Designing a minibinder against DarP

The target is the dual-action ribosomal maturation protein DarP from a Pseudomonadales bacterium.

Target sequence: MTEQDNFDWSQLPPSKSQRKRDMIGVQKLGEELTTLSKKQLDKLPLSAELRAGIAEFNRLPNKHEAKRRQLQFIGRLMRDADHEAIQQELDRMRTPDRAEVRRAQLIEQWAERLLGGSEDDINAFVDTWPLAERQAIRQILRNHGKDNEDSARVHRRRLLNYIKEFIE

Starting binder: MTFTEKFLEKAGGDALKAAELFAEFLLIVLKEEGDEQNYDNIKFLGELFFGEKSEESYRTLLNAMELVARDAEVTFSEVEEFFRQ

Predicted structure:
Amino acid sequence: MTEQDNFDWSQLPPSKSQRKRDMIGVQKLGEELTTLSKKQLDKLPLSAELRAGIAEFNRLPNKHEAKRRQLQFIGRLMRDADHEAIQQELDRMRTPDRAEVRRAQLIEQWAERLLGGSEDDINAFVDTWPLAERQAIRQILRNHGKDNEDSARVHRRRLLNYIKEFIE
Amino acid sequence: MTFTEKFLEKAGGDALKAAELFAEFLLIVLKEEGDEQNYDNIKFLGELFFGEKSEESYRTLLNAMELVARDAEVTFSEVEEFFRQ
Repeated sequence: MTEQDNFDWSQLPPSKSQRKRDMIGVQKLGEELTTLSKKQLDKLPLSAELRAGIAEFNRLPNKHEAKRRQLQFIGRLMRDADHEAIQQELDRMRTPDRAEVRRAQLIEQWAERLLGGSEDDINAFVDTWPLAERQAIRQILRNHGKDNEDSARVHRRRLLNYIKEFIE
Repeated sequence: MTFTEKFLEKAGGDALKAAELFAEFLLIVLKEEGDEQNYDNIKFLGELFFGEKSEESYRTLLNAMELVARDAEVTFSEVEEFFRQ
């Protein structure tokens, strides 16, 4: 509890503690925005100044104290932002809709089928998405079979990344 | 279900532990993808929010990591594989 003065806060509007949490939350919300891709940022109701502030943060080298100062500047810009509208859109982005869930499940199902299957499973995938290349899939699967568990994760990720470009 | 909910489940509801595990997982994925910008941003924000040592900071970091995970198209299968190791 940080006190700035001698007031009896029990006789004033709901709480100094709540207002402090709100201010900290606004600053932290600005910090969350720096993790967003351009595609995600484009969906948010951001002022031009705030967009530019985030872009500058991501341009700055990570080894410099300038990045910390830019983060503080973004936090100051957040004071004038429409926090509720921004938070609403972020909450929506964090909750996938049914189509997103179905696509993710399909990608995973095909990855498991390919990893545990045979040439017939590769043929089935390419029959479904003819722009996919059998040899690219074969190469990823060959590398997966040779490696320990750490390498298996890398090759599983490579397979996921390859097939997801065709599954829509 | 969100990735945050999955990591909280694996961490027994402990936000600090969930944030640590989620960050560790994402750093692996982002390094494998060659996404240097997001890798460095997660490291930077991790240092910031873990240093604050508060429940609010851990949950803020979890929220940010959820959006990174969705942008990177992480899958729940990958999360389960992470915990099998």

All structures and binding outcomes here are predictions, with no measured affinities behind them.

What does D40N do to the binder, whose D40 rests against the target's N62? Predicted binding is stronger, and this variant becomes the working design. N40 touches the same neighbour, so the benefit may come from shedding a negative charge.

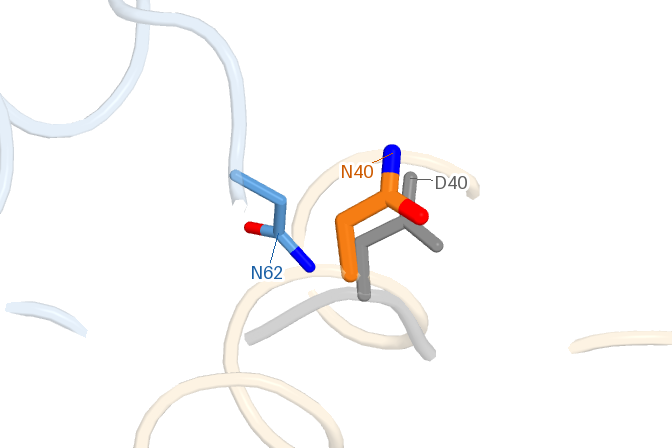
D40N beside the target's N62, with the old side chain gray, the new one orange and target residues blue. Here and below, any dashes link polar atoms that lie close in one sampled model; some don't hold up in repeat predictions, and the text doesn't count them.

Does side-chain shape matter in L67I, where the binder's leucine nestles among the target's L36, L90, M93 and R94 and makes a backbone hydrogen bond with Q40? The variant is a poorer predicted binder. Isoleucine keeps the packing partners, but the bond to Q40 disappears, as does the one from binder D71 to target S37. Branching nearer the backbone probably shifts how the helix sits.

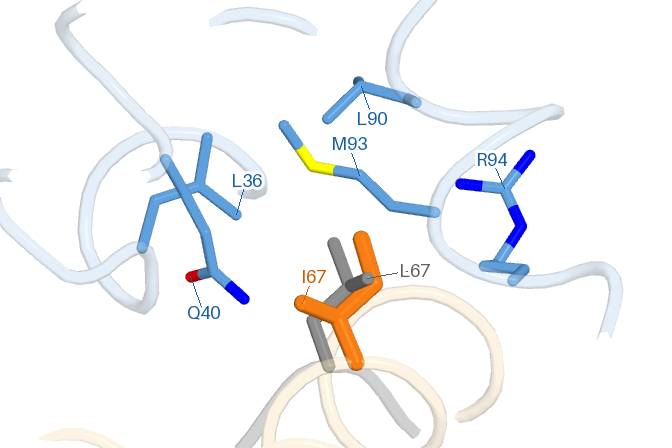
L67I among the target's L36, Q40, L90, M93 and R94.

What about F22Y/D71G? The binder's F22 has no lasting target contact, while D71 hydrogen-bonds to the target's S37 and leans on Q40. Predicted binding is essentially unchanged, and the pair is not kept. Y22 stays clear of the target and G71 only grazes Q40, but new hydrogen bonds elsewhere, to the target's K28, E32 and T35, may compensate.

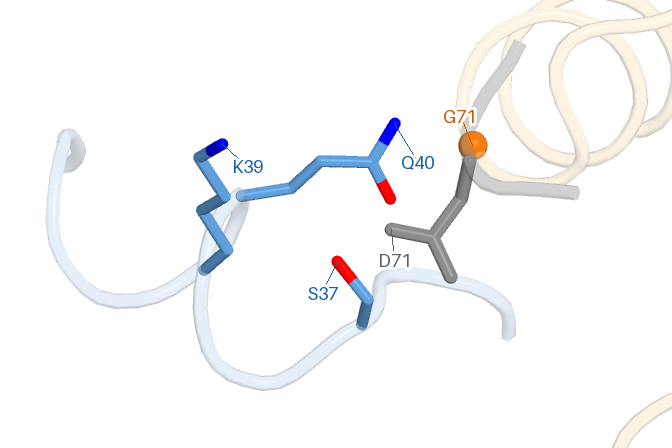
D71G near the target's S37, K39 and Q40.

How does S77E fare, given that the binder's serine hydrogen-bonds to the target's E108 through both backbone and side chain? It is predicted to be very damaging. E77 lies against the target's R156 instead, both bonds are gone, and binder T75 and E78 leave target L160. A longer, acidic side chain probably cannot take the serine's place beside another acid.

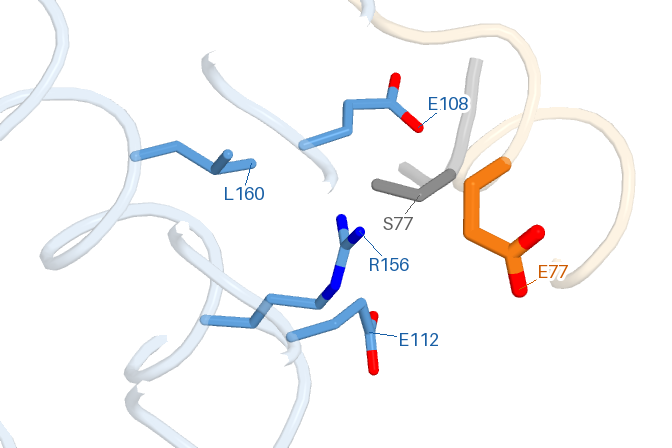
S77E with the target's E108, E112, R156 and L160.

What follows from E56T/A64N, where the binder's E56 touches the target's K28 and A64 touches its E32? Predicted binding is much weaker. T56 has no consistent partner, while N64 contacts the target's E32 and T35 and hydrogen-bonds to the latter. Losing an acid near a lysine could be costly, as could crowding an alanine's space, but the two effects cannot be separated.

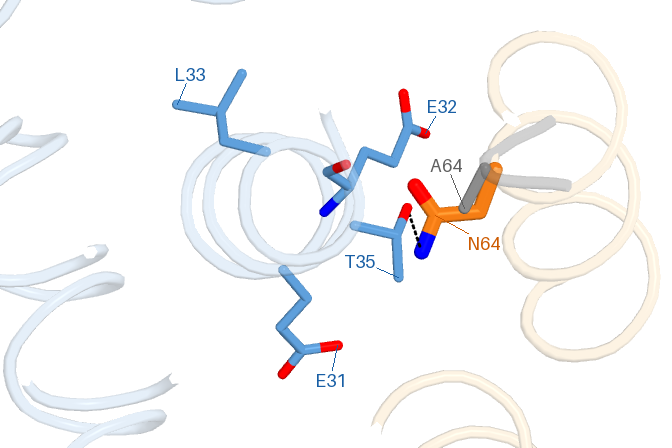
A64N beside the target's E31, E32, L33 and T35.

Suppose N40A trims the binder asparagine that rests on the target's N62: what then? The substitution is predicted to be tolerated, with no clear gain, so N40 stays. Alanine hardly reaches N62, which supports the idea that removing the original charge mattered more than having an amide here.

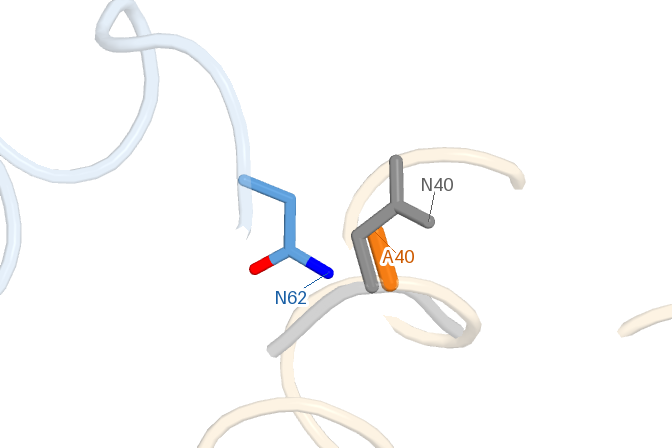
N40A next to the target's N62.

What happens with E33Q/E78P? Both binder glutamates form salt bridges with the target's R157; E33 also hydrogen-bonds to N161, and E78 lies against L160. The variant is far less likely to bind, by the model. Its placement on the target is too uncertain to assign contacts. Removing both acidic partners of R157 may be responsible, or proline may disrupt its helix.

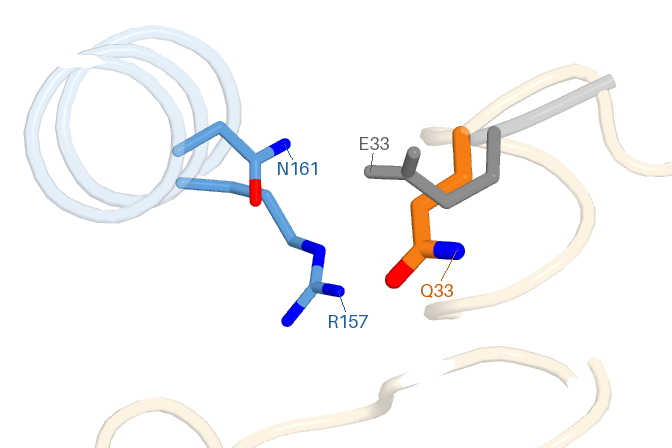
E33Q near the target's R157 and N161, with the variant superimposed on the earlier design's pose.

And E33R alone, replacing that same binder partner of the target's R157 and N161? This is a much poorer predicted binder. Arginine still hydrogen-bonds to N161, but forfeits the salt bridge and approaches the target's positive K164. Binder A72 also loses its backbone bond to R157. Repulsion in an already basic patch is the likely cause.

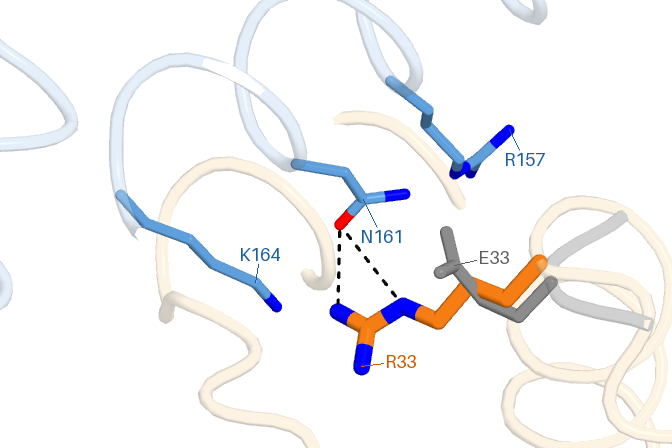
E33R with the target's R157, N161 and K164.

What is the effect of E66R, where the binder's glutamate lies along the target's R94? Predicted binding becomes much weaker. R66 reaches the target's W9 but puts its positive charge beside R94, while binder R70 loses touch with R94 and binder D71 with target S37. Like charges plausibly unsettle this stretch of helix.

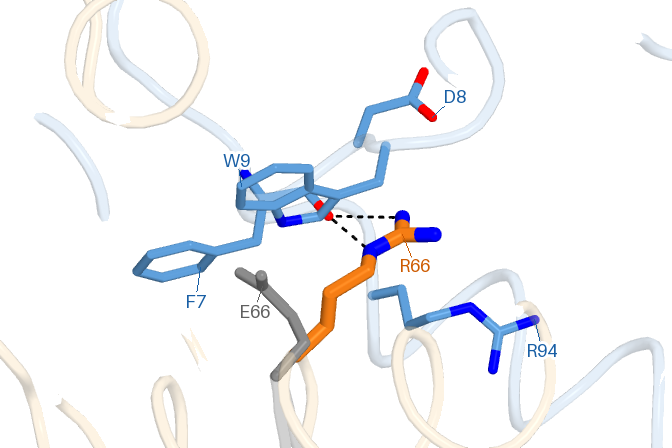
E66R near the target's F7, D8, W9 and R94.

Where does E33T/N41S lead? Binder E33 engages the target's R157 and N161, and binder N41 hydrogen-bonds to the target's N58 and the backbone of T34. The pair is predicted to be tolerated, though without advantage, and is set aside. T33 only brushes R157, S41 keeps the N58 bond, and binder L45 now meets target E31. The salt bridge from position 33 thus seems dispensable in this combination, suggesting that the arginine's trouble lay in its added charge or bulk.

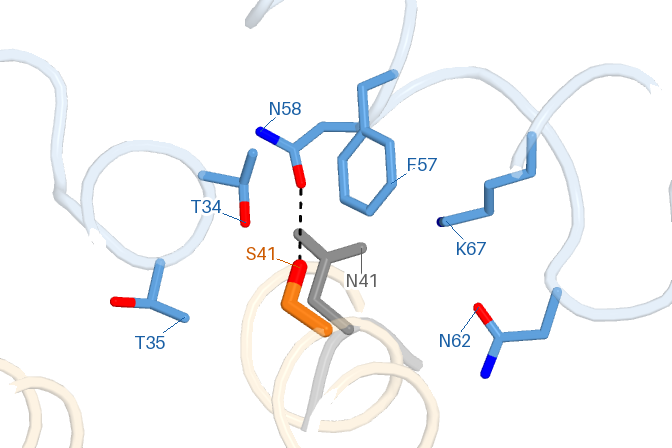
N41S among the target's T34, T35, F57, N58, N62 and K67.

What of F49K, at a binder phenylalanine that sits against the target's E31? This is a better predicted binder and becomes the working design. K49 forms a salt bridge with E31, and an opposite charge probably suits that acid better than an aromatic ring does. Elsewhere, binder E32 gains a salt bridge with target R153, while binder E52 loses one with target K28.

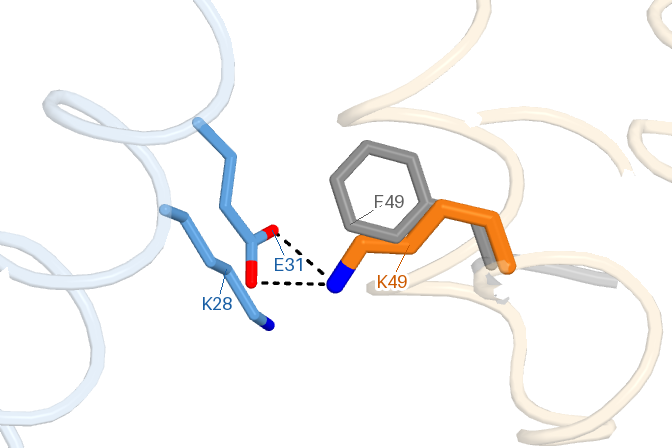
F49K beside the target's K28 and E31.

How does the model respond to N41T/A72L? Binder N41 hydrogen-bonds to the target's T34 and N58, and binder A72 makes a backbone bond with its R157. The pair is predicted to be advantageous and joins the working design. T41 keeps the N58 bond and trades the T34 bond for packing against T34 and T35, where binder N38 also gains a hold on T35. L72 retains the backbone bond. A snugger fit around the two target threonines may explain the gain, though neither substitution is tested alone.

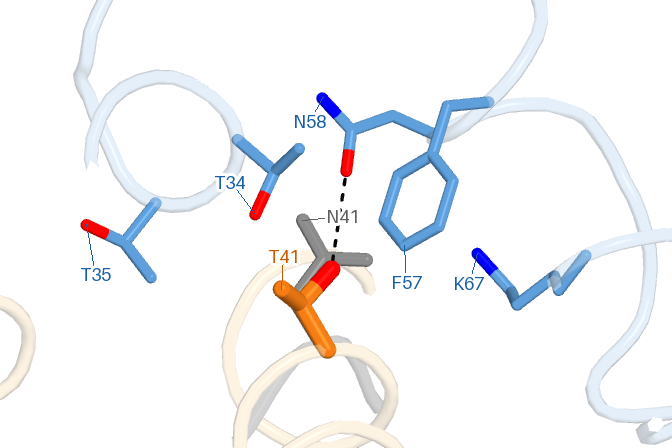
N41T among the target's T34, T35, F57, N58 and K67.

What changes with R70N, where the binder's arginine touches the target's P96? Predicted binding stays about level, and R70 remains. Asparagine gives up P96 for a hydrogen bond to the backbone of the target's M93, apparently an even exchange.

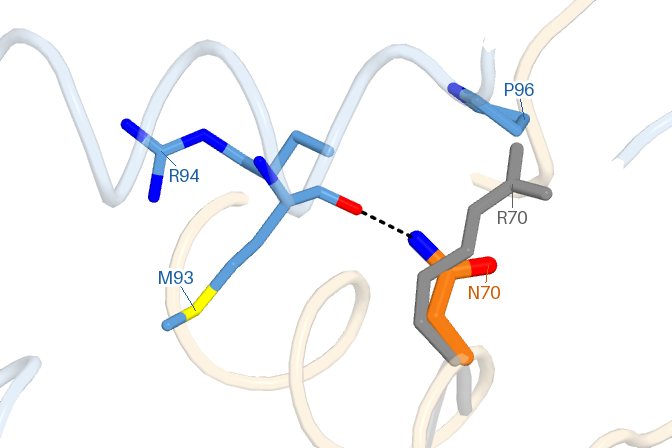
R70N near the target's M93, R94 and P96.

How about N63D, given that the binder's asparagine hydrogen-bonds to the target's E32 and rests against R94? The variant is about as likely to bind, by the model, and is not adopted. D63 forms a salt bridge with the target's K28 and a backbone bond with R94, but now faces E32 with a like charge. Attraction and repulsion may cancel.

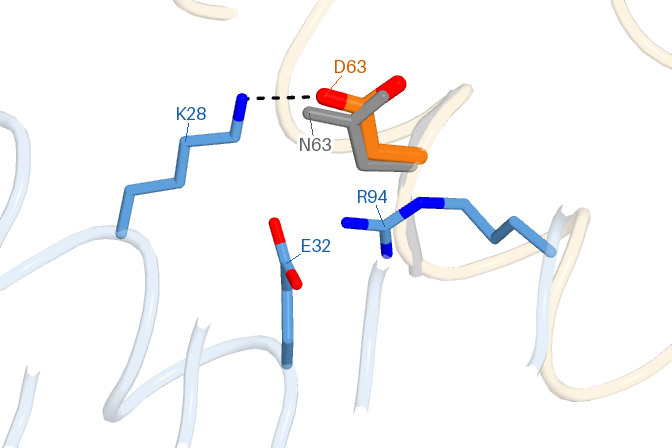
N63D among the target's K28, E32 and R94.

What comes of E81D, shortening a binder acid that forms a salt bridge with the target's R156? Predicted binding is much the same, so E81 stays. Aspartate makes the same bridge, suggesting that either length will serve.

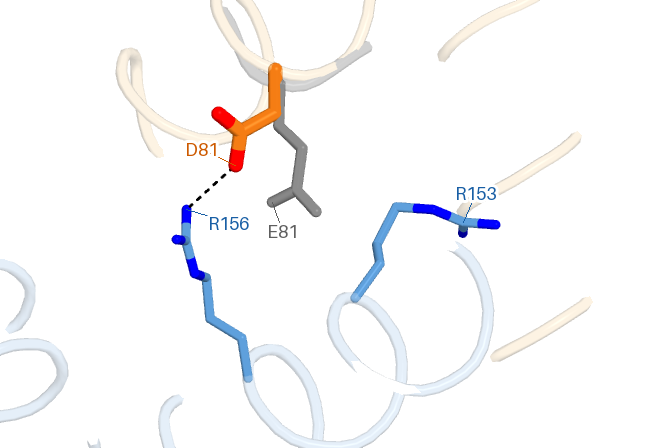
E81D with the target's R153 and R156.

The best design overall carries D40N/N41T/F49K/A72L. It is a far better predicted binder than the starting sequence, and its interface is modelled with confidence.

Final binder: MTFTEKFLEKAGGDALKAAELFAEFLLIVLKEEGDEQNYNTIKFLGELKFGEKSEESYRTLLNAMELVARDLEVTFSEVEEFFRQ

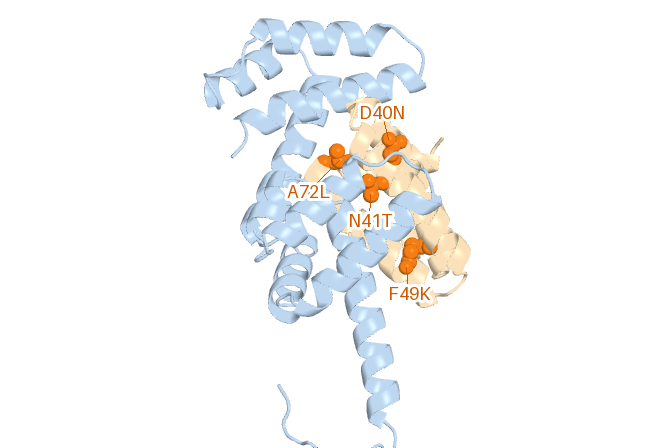
The final complex, with the target pale blue, the binder pale orange and side chains that differ from the start as orange spheres.

So what does DarP want from a binder? The predictions favor leucine at binder position 67, seated among the target's L36, L90, M93 and R94, and a small hydrogen-bonding serine at 77 facing target E108. Binder F44 also packs against the target's F57, K67 and R68, although it is never varied. Lysine at 49 suits target E31, an uncharged residue suits position 40, and T41 with L72 is favored as a pair. Binder acids at 33, 78 and 81 complement the target's R157 and R156, while positions 63 and 70 allow some latitude.

The predictions argue against arginine at 33 or 66, where the target is already positive, against glutamate at 77 and isoleucine at 67, and against the combinations E56T/A64N and E33Q/E78P.